The binder covers a mixed surface on a BlaI/MecI/CopY family transcriptional regulator from Eubacteriales: short strands, the loops beside them, parts of nearby helices and the start of the chain. Charged side chains lie here among exposed backbone and nonpolar patches. The binder is a nanobody, with three variable loops (CDR1, CDR2 and CDR3) on a supporting framework.

Target sequence: MNNKLSPTEYQFMEIIWEHPDGVSSFDIYNQFSQSLSAKSTILSRIVKKGYARCEHKGKQVYYYANLTKRDYEKLIIQEDIKQKMGFNSFQKLFAAFCGKKGLTENQANQLRKLIEEMEDDE

Starting nanobody: QVQLVESGGGLVQPGGSLRLSCVASGFTLGGSQMNWFRQAPGKEREFVAGVFILFSRIYYADSVKGRFTVSRDDAKNTVYLQMNSLKPEDTGVYYCKRQDIFSPDQLWGQGTQVTVSS

Folding the sequences together gives this model.
Amino acid sequence: MNNKLSPTEYQFMEIIWEHPDGVSSFDIYNQFSQSLSAKSTILSRIVKKGYARCEHKGKQVYYYANLTKRDYEKLIIQEDIKQKMGFNSFQKLFAAFCGKKGLTENQANQLRKLIEEMEDDE
Amino acid sequence: QVQLVESGGGLVQPGGSLRLSCVASGFTLGGSQMNWFRQAPGKEREFVAGVFILFSRIYYADSVKGRFTVSRDDAKNTVYLQMNSLKPEDTGVYYCKRQDIFSPDQLWGQGTQVTVSS
């Protein structure tokens, strides 16, 4: 199970990424044709997935990205690598990196390949 | 058993400082998005600050920017919220929340009370 944005959620999130200082729900809604309840549900899902947050400013709700588009794309590439490598292998590499034990040579090579794949997608 | 335990709350005068801790057990921080929320009496819980650990990407609510700082100590599996220049409006129960970056799993701590009053 992954935490990827759906295609529709991604389209909404692209608007949020275009506004680093925040964007109102009204300005997002005006760019799409779904019902108000569907648009609200799409934004709620993005927020629940952790990629955006909302804040009330007066009578308006504003949305802000919690990570850049580039960082999201790196995360998706890492998830694809996890599926190819198997969950346990990826978890061990990720835990070693984050746990400050240092990487084995095999883990370092796997991370290097991940980085190279991200650079190719730029 | 996975859990989050907040501590460091207390009573402080306006202009004062507090440092909150959120200690994680049962998982390592690296695969987490860690957020701080607060809830004043009679109000809804509101976002304060957060971090995507993998990217070291820190973000703040506008109301706390420049006054609050998020940090972490990976060896202690702990995220901190340094709160400076505290105002009465900062009063509330502060919660730490974990979101797994690879699944929809979420976890909340029990909260720690912060009171800013003269």

All structures and binding effects described here are computed predictions, and none comes from a laboratory measurement. Residues are numbered sequentially along each chain, with no antibody numbering scheme. Each round makes substitutions in the working design, the best nanobody so far, and is compared with it.

Ser103, in the binder's CDR3, only grazes target Asn3. True or false: does Ser103Thr make the nanobody bind less tightly?

Prediction: False; modelled binding is roughly equal. Threonine brushes Asn3 just as lightly, so its extra methyl group seems to add nothing. Serine stays.

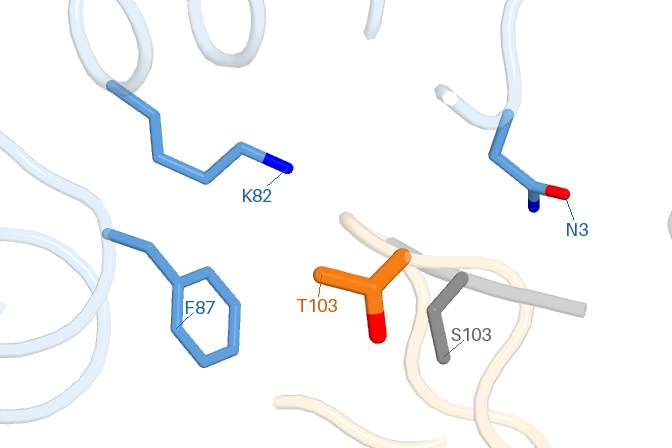
Ser103Thr with target Asn3, Lys82 and Phe87; in the close-ups, the old side chain is gray, the new one orange and target residues blue. The close-ups each come from a single predicted structure, whose polar contacts are dashed; the text follows the consensus of the predictions, so the two can differ.

Gln33 in CDR1 rests against target Gly50 and hydrogen-bonds to its backbone, while Ser103 skims target Asn3. What would you expect from Gln33Val + Ser103Thr?

Prediction: Expect weaker binding. The variant finds no reliable position on the target and is set aside. Since Ser103Thr alone makes little difference, the likely cause is valine, whose side chain cannot form a hydrogen bond.

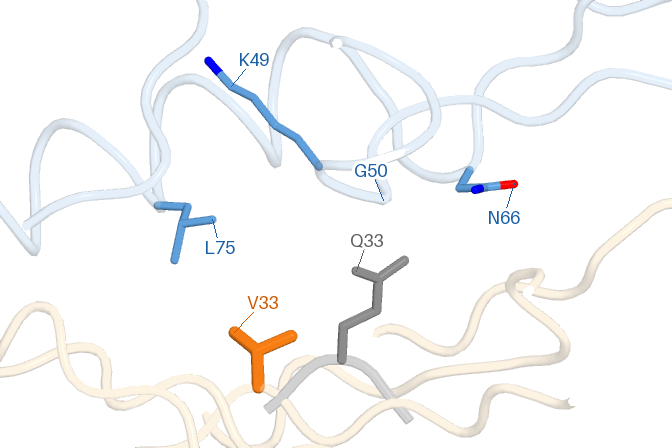
Gln33Val with target Lys49, Gly50, Asn66 and Leu75.

Phe52 in CDR2 lies against target Tyr51, Asn66 and Leu67. In your opinion, does Phe52Pro push affinity up or down?

Prediction: Predicted affinity goes down, and the complex becomes uncertain. Proline removes a broad aromatic surface and constrains the backbone, either of which could unseat the loop. Phe52 is kept.

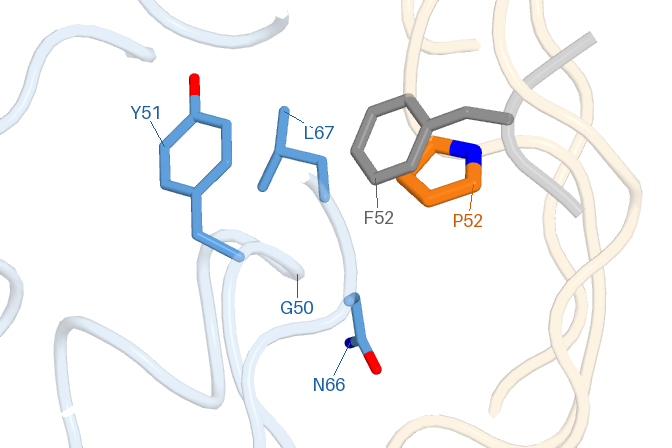
Phe52Pro with target Gly50, Tyr51, Asn66 and Leu67.

Gln33Ser puts a small polar side chain in place of the CDR1 amide that bonds to target Gly50. Does it leave binding better or worse?

Prediction: Worse in the model, with no dependable binding arrangement. Serine can donate a hydrogen bond, but it is probably too short to reach the backbone that glutamine reaches. Gln33 stays.

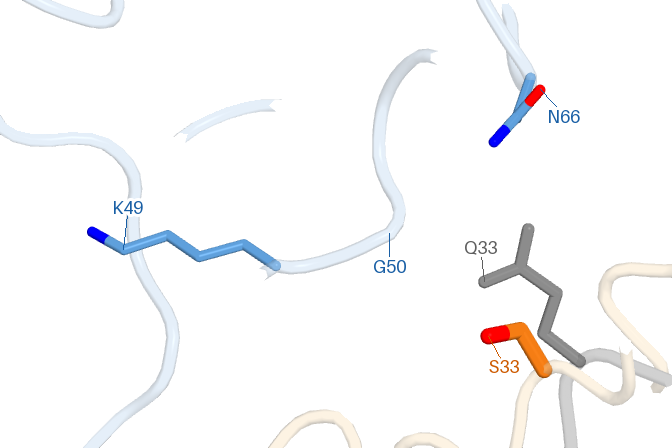
Gln33Ser with target Lys49, Gly50 and Asn66.

Arg57 in CDR2 makes only glancing contact with target Ala65, Asn66, Leu67 and Thr68. Is it true or false that the Arg57Leu variant binds less tightly than the working design?

Prediction: True; computed binding weakens and the nanobody's placement is unclear, so arginine remains. Such light contacts do not explain the loss, though a positive charge may be useful near target Asp71.

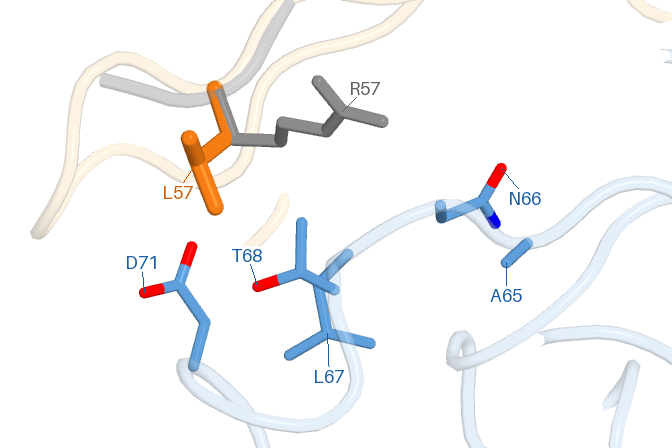
Arg57Leu, laid onto the earlier design's pose, with target Ala65, Asn66, Leu67, Thr68 and Asp71.

Ser103 and Pro104 in CDR3 each brush target Asn3. What would you expect if Ser103Arg + Pro104Arg were applied?

Prediction: Expect roughly unchanged binding. Arg103 has no consistent partner, while Arg104 leans on Asn3 but brings its positive charge near target Lys49. Added packing and repulsion may cancel. Neither substitution is adopted.

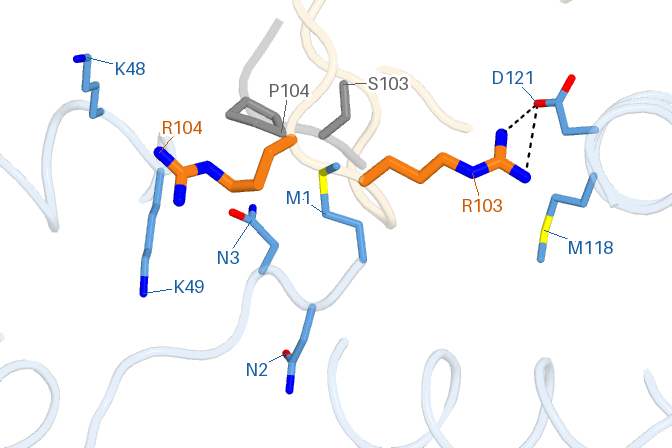
Ser103Arg + Pro104Arg with target Met1, Asn2, Asn3, Lys48, Lys49, Met118 and Asp121.

Arg57Pro replaces the CDR2 arginine that skims the target from Ala65 to Thr68. Which way do you think it moves affinity?

Prediction: Down, as modelled, and no convincing complex forms. Like leucine, proline gives up arginine's reach and charge, which may be the shared cause; it could also distort the local backbone. The working design is unchanged.

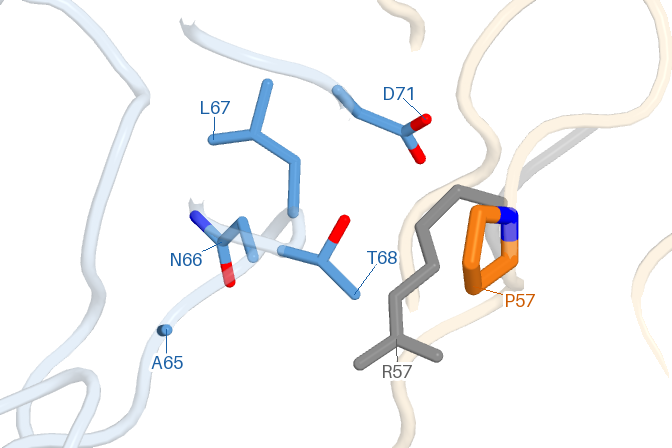
Arg57Pro, laid onto the earlier design's pose, with target Ala65, Asn66, Leu67, Thr68 and Asp71.

Gln33His places a polar ring where CDR1 touches and hydrogen-bonds to target Gly50. Can you tell whether binding ends up better or worse?

Prediction: Far worse by computation, with no settled placement, so glutamine is retained. Valine, serine and histidine all fall short, suggesting that this site needs glutamine's combination of length, flexibility and hydrogen-bond geometry.

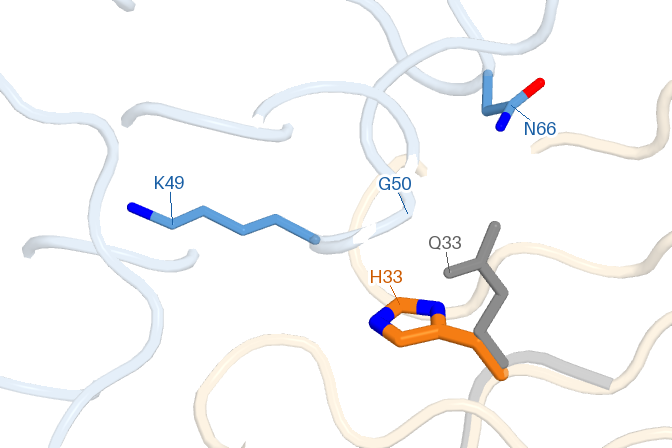
Gln33His, laid onto the earlier design's pose, with target Lys49, Gly50 and Asn66.

Phe55 in CDR2 presses against a target helix at Asp71, Lys74 and Leu75. True or false: does Phe55Trp loosen binding?

Prediction: True, the variant is predicted to bind less tightly, and it cannot be placed with confidence. Tryptophan is also aromatic, but its larger ring system may not fit the same patch of helix. Phe55 stays.

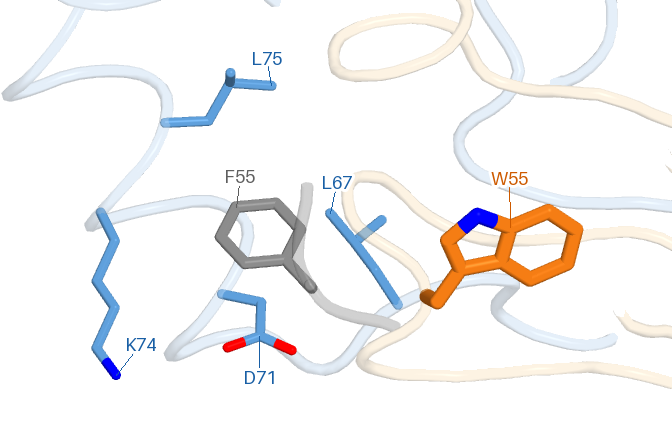
Phe55Trp, laid onto the earlier design's pose, with target Leu67, Asp71, Lys74 and Leu75.

Tyr59 in CDR2 rests on target Arg53 and Asn66. What would you expect of Tyr59Thr?

Prediction: Expect much weaker binding, without a well-defined complex. Threonine keeps a hydroxyl, but its short, branched side chain presumably cannot cover these residues as a flat ring does. Tyrosine is kept.

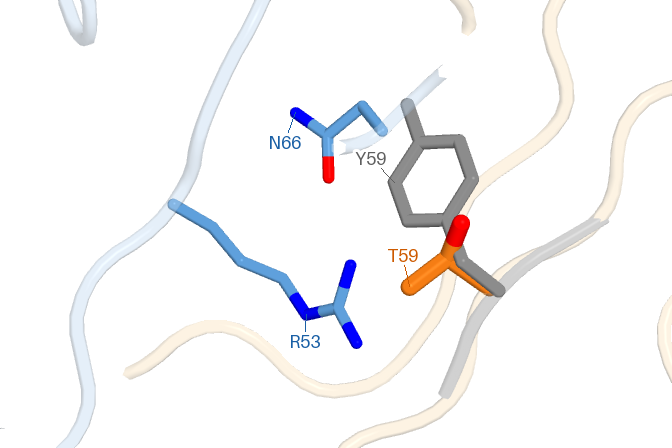
Tyr59Thr, laid onto the earlier design's pose, with target Arg53 and Asn66.

Phe102 in CDR3 sits against target Phe90 and Phe94. Would you say Phe102Tyr raises or lowers affinity?

Prediction: It raises predicted affinity. Tyr102 lies against target Glu79 instead of the phenylalanines, and its hydroxyl plausibly makes the ring better suited to that polar neighbourhood. Phe102Tyr enters the working design.

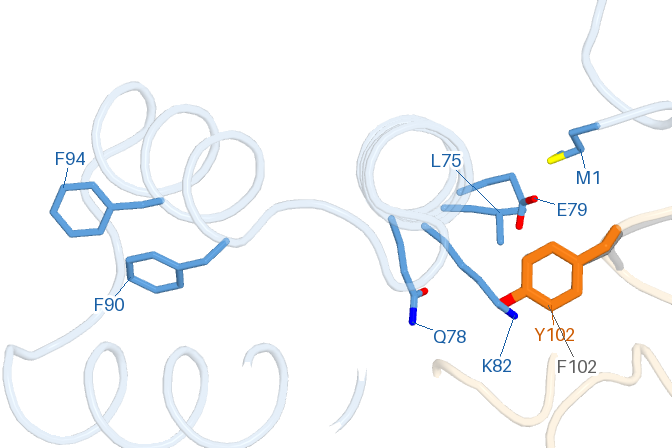
Phe102Tyr with target Met1, Leu75, Gln78, Glu79, Lys82, Phe90 and Phe94.

In CDR3, Ile101 contacts target Leu75 and Tyr102 contacts target Glu79. Does Ile101Val + Tyr102His leave binding better or worse?

Prediction: Better in the model, and both are carried forward. Val101 touches Leu75 and Glu79, and its backbone hydrogen-bonds to that of target Asn3. His102 both rests on Glu79 and hydrogen-bonds to it.

Elsewhere, binder Gln99 gains hydrogen bonds to the backbone of target Lys48 and Lys49, binder Asp62 settles against target Glu55, and binder Tyr59 loses its contact with target Arg53. The smaller side chains may let CDR3 sit closer, but neither substitution can be credited alone.

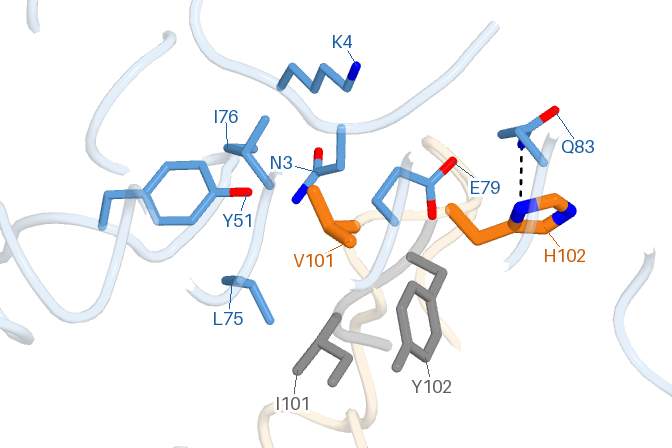
Ile101Val + Tyr102His with target Asn3, Lys4, Tyr51, Leu75, Ile76, Glu79 and Gln83.

Tyr59 in CDR2 now lies against target Asn66. Is it true or false that Tyr59Lys weakens binding?

Prediction: True, and the computed loss is large, leaving no trustworthy placement. Lysine lacks the ring and would bring positive charge near target Arg53; either could contribute. Tyr59 remains.

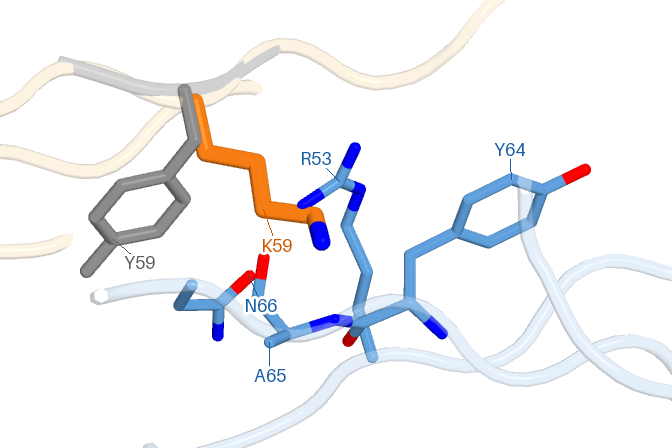
Tyr59Lys, laid onto the earlier design's pose, with target Arg53, Tyr64, Ala65 and Asn66.

Ser103 in CDR3 now lightly touches target Met1, Asn2 and Asn3. What should you expect from Ser103Gly?

Prediction: Expect far weaker binding and an ill-defined complex, so serine stays. Its faint contacts do not account for this. Threonine and arginine (the latter in a pair) are tolerated in earlier rounds, so glycine may make the loop too flexible at this point.

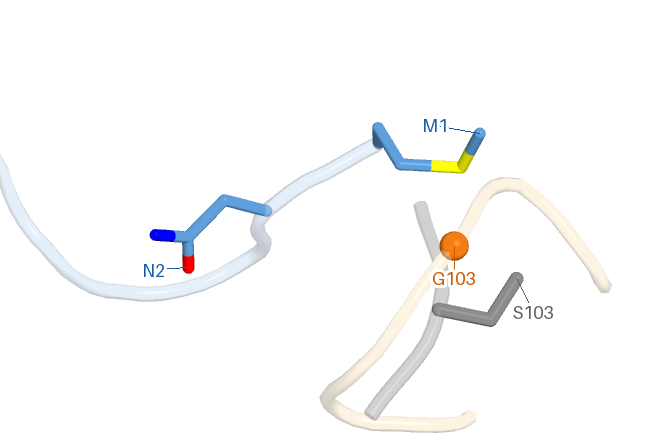
Ser103Gly with target Met1 and Asn2.

Next along CDR3, Pro104 now rests against target Met1 and Asn2. In your view, does Pro104Gly push affinity up or down?

Prediction: Modelled affinity goes up, and Pro104Gly joins the working design. Gly104 merely grazes target Asn3, while the backbone hydrogen bond with Asn3 passes from binder Val101 to His102. Removing proline's constraint may let the loop align better with the start of the target chain.

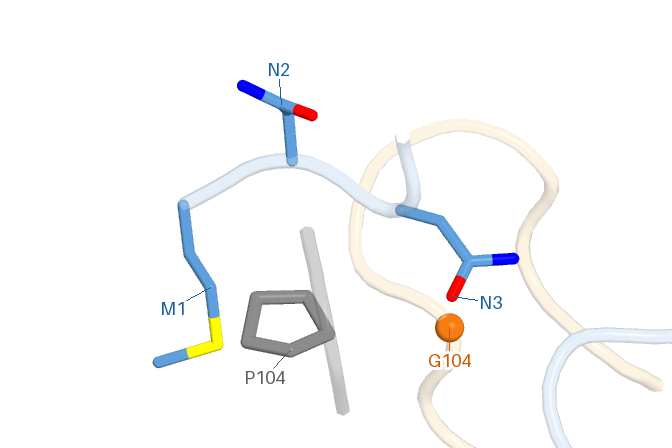
Pro104Gly with target Met1, Asn2 and Asn3.

Phe55Lys puts a positive side chain where the CDR2 ring meets target Asp71, Lys74 and Leu75. Is binding better or worse for it?

Prediction: Far worse as computed, with no reliable docking position, so Phe55 is retained. Lysine could in principle pair with Asp71, but it would also approach Lys74 and give up the ring's nonpolar packing. Together with the tryptophan result, this suggests that both size and chemistry matter here.

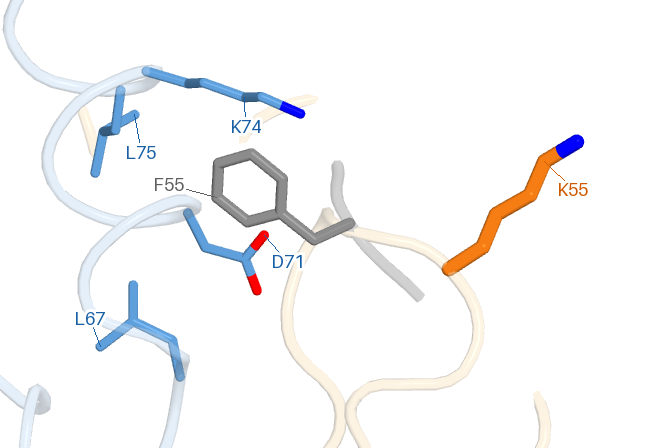
Phe55Lys, laid onto the earlier design's pose, with target Leu67, Asp71, Lys74 and Leu75.

In the current CDR2, Arg57 lies on target Leu67 and forms a salt bridge with Asp71, while Tyr59 again touches target Arg53 and Asn66. True or false: does Arg57Gln + Tyr59Phe reduce binding?

Prediction: True, predicted binding falls sharply, and the pair is dropped. Gln57 still meets Leu67, and Phe59 still covers Arg53 and Asn66, but the salt bridge is gone. That loss is a plausible cause, although the missing tyrosine hydroxyl cannot be ruled out.

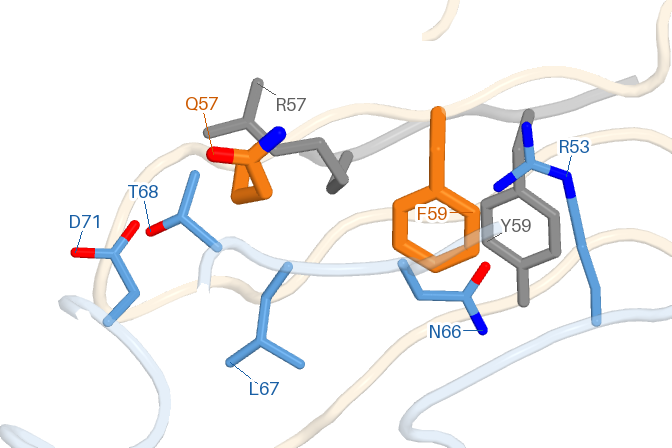
Arg57Gln + Tyr59Phe with target Arg53, Asn66, Leu67, Thr68 and Asp71.

Gly104 in CDR3 has only a faint contact with target Asn3. What would you expect with Gly104Glu?

Prediction: Expect much weaker binding. Glu104 just brushes target Asn3 and Lys49, forming no salt bridge. Binder Gln99 loses its hydrogen bonds to the backbone of target Lys48 and Lys49 and leans on Lys49 instead. Glutamate may therefore shift CDR3, at a cost that outweighs the easing of a like-charge approach between binder Lys65 and target Arg53. Glycine stays.

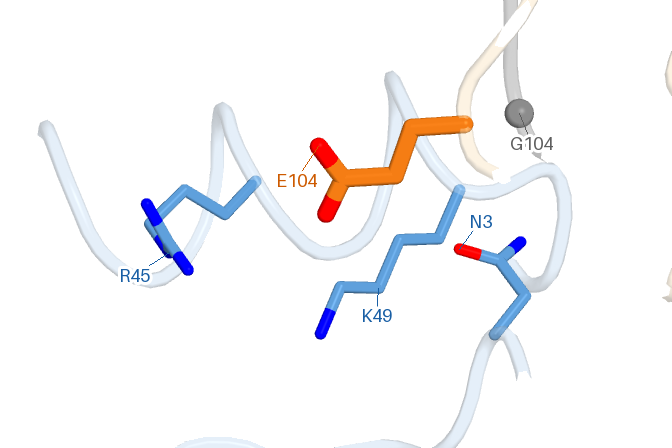
Gly104Glu with target Asn3, Arg45 and Lys49.

Tyr59Ser exchanges the CDR2 ring lying on target Arg53 and Asn66 for a small hydroxyl-bearing side chain. Does binding come out better or worse?

Prediction: Worse in the model. Ser59 hydrogen-bonds to the backbone of Asn66, and binder Gln99 gains packing against target Lys49, but these apparently do not make up for the ring. Tyrosine is kept.

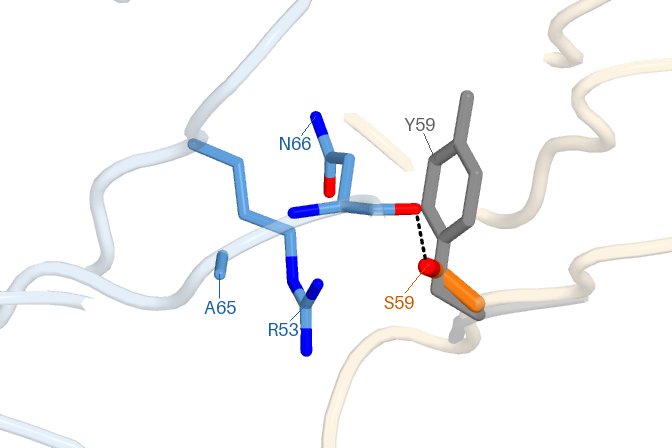
Tyr59Ser with target Arg53, Ala65 and Asn66.

The best design overall carries Ile101Val + Phe102His + Pro104Gly, with position 102 reached by way of tyrosine. It is predicted to bind far better than the starting nanobody, with moderate confidence in the modelled interface.

Final sequence: QVQLVESGGGLVQPGGSLRLSCVASGFTLGGSQMNWFRQAPGKEREFVAGVFILFSRIYYADSVKGRFTVSRDDAKNTVYLQMNSLKPEDTGVYYCKRQDVHSGDQLWGQGTQVTVSS

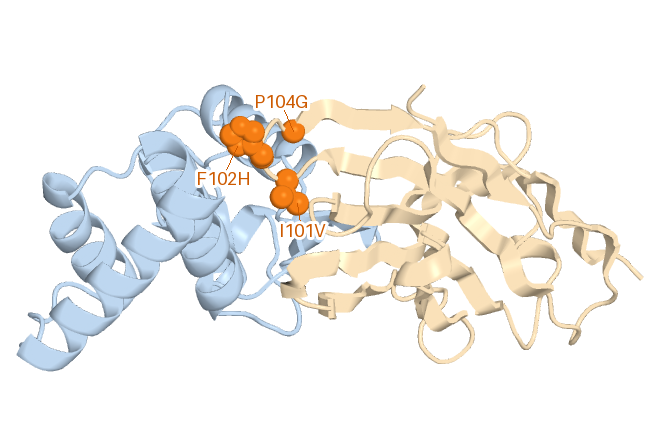
The whole final complex, with the target pale blue, the binder pale orange and side chains that differ from the start as orange spheres.

Against this target, the predictions favor aromatic packing from CDR2: Phe52 on target Tyr51, Asn66 and Leu67, Phe55 on the helix at Asp71, Lys74 and Leu75, and Tyr59 on Arg53 and Asn66. Binder position 57 appears to need a long, positive side chain that can reach target Asp71. The framework helps too, with Phe47 against target Arg53 and Asp62 paired with target Lys57, though neither is varied here.

The favored interface also pairs glutamines with exposed target backbone: binder Gln33 with Gly50, Gln99 with Lys48 and Lys49, and Gln106 with Lys48. Of these, only Gln33 is tested directly. In CDR3, the predictions favor a compact nonpolar valine at 101 against target Leu75 together with a hydrogen-bonding histidine at 102 facing target Glu79, followed by serine at 103 and a flexible glycine at 104.

They argue against replacing binder Gln33 or Arg57, removing the CDR2 rings, enlarging Phe55 to tryptophan, and placing glycine at 103 or glutamate at 104.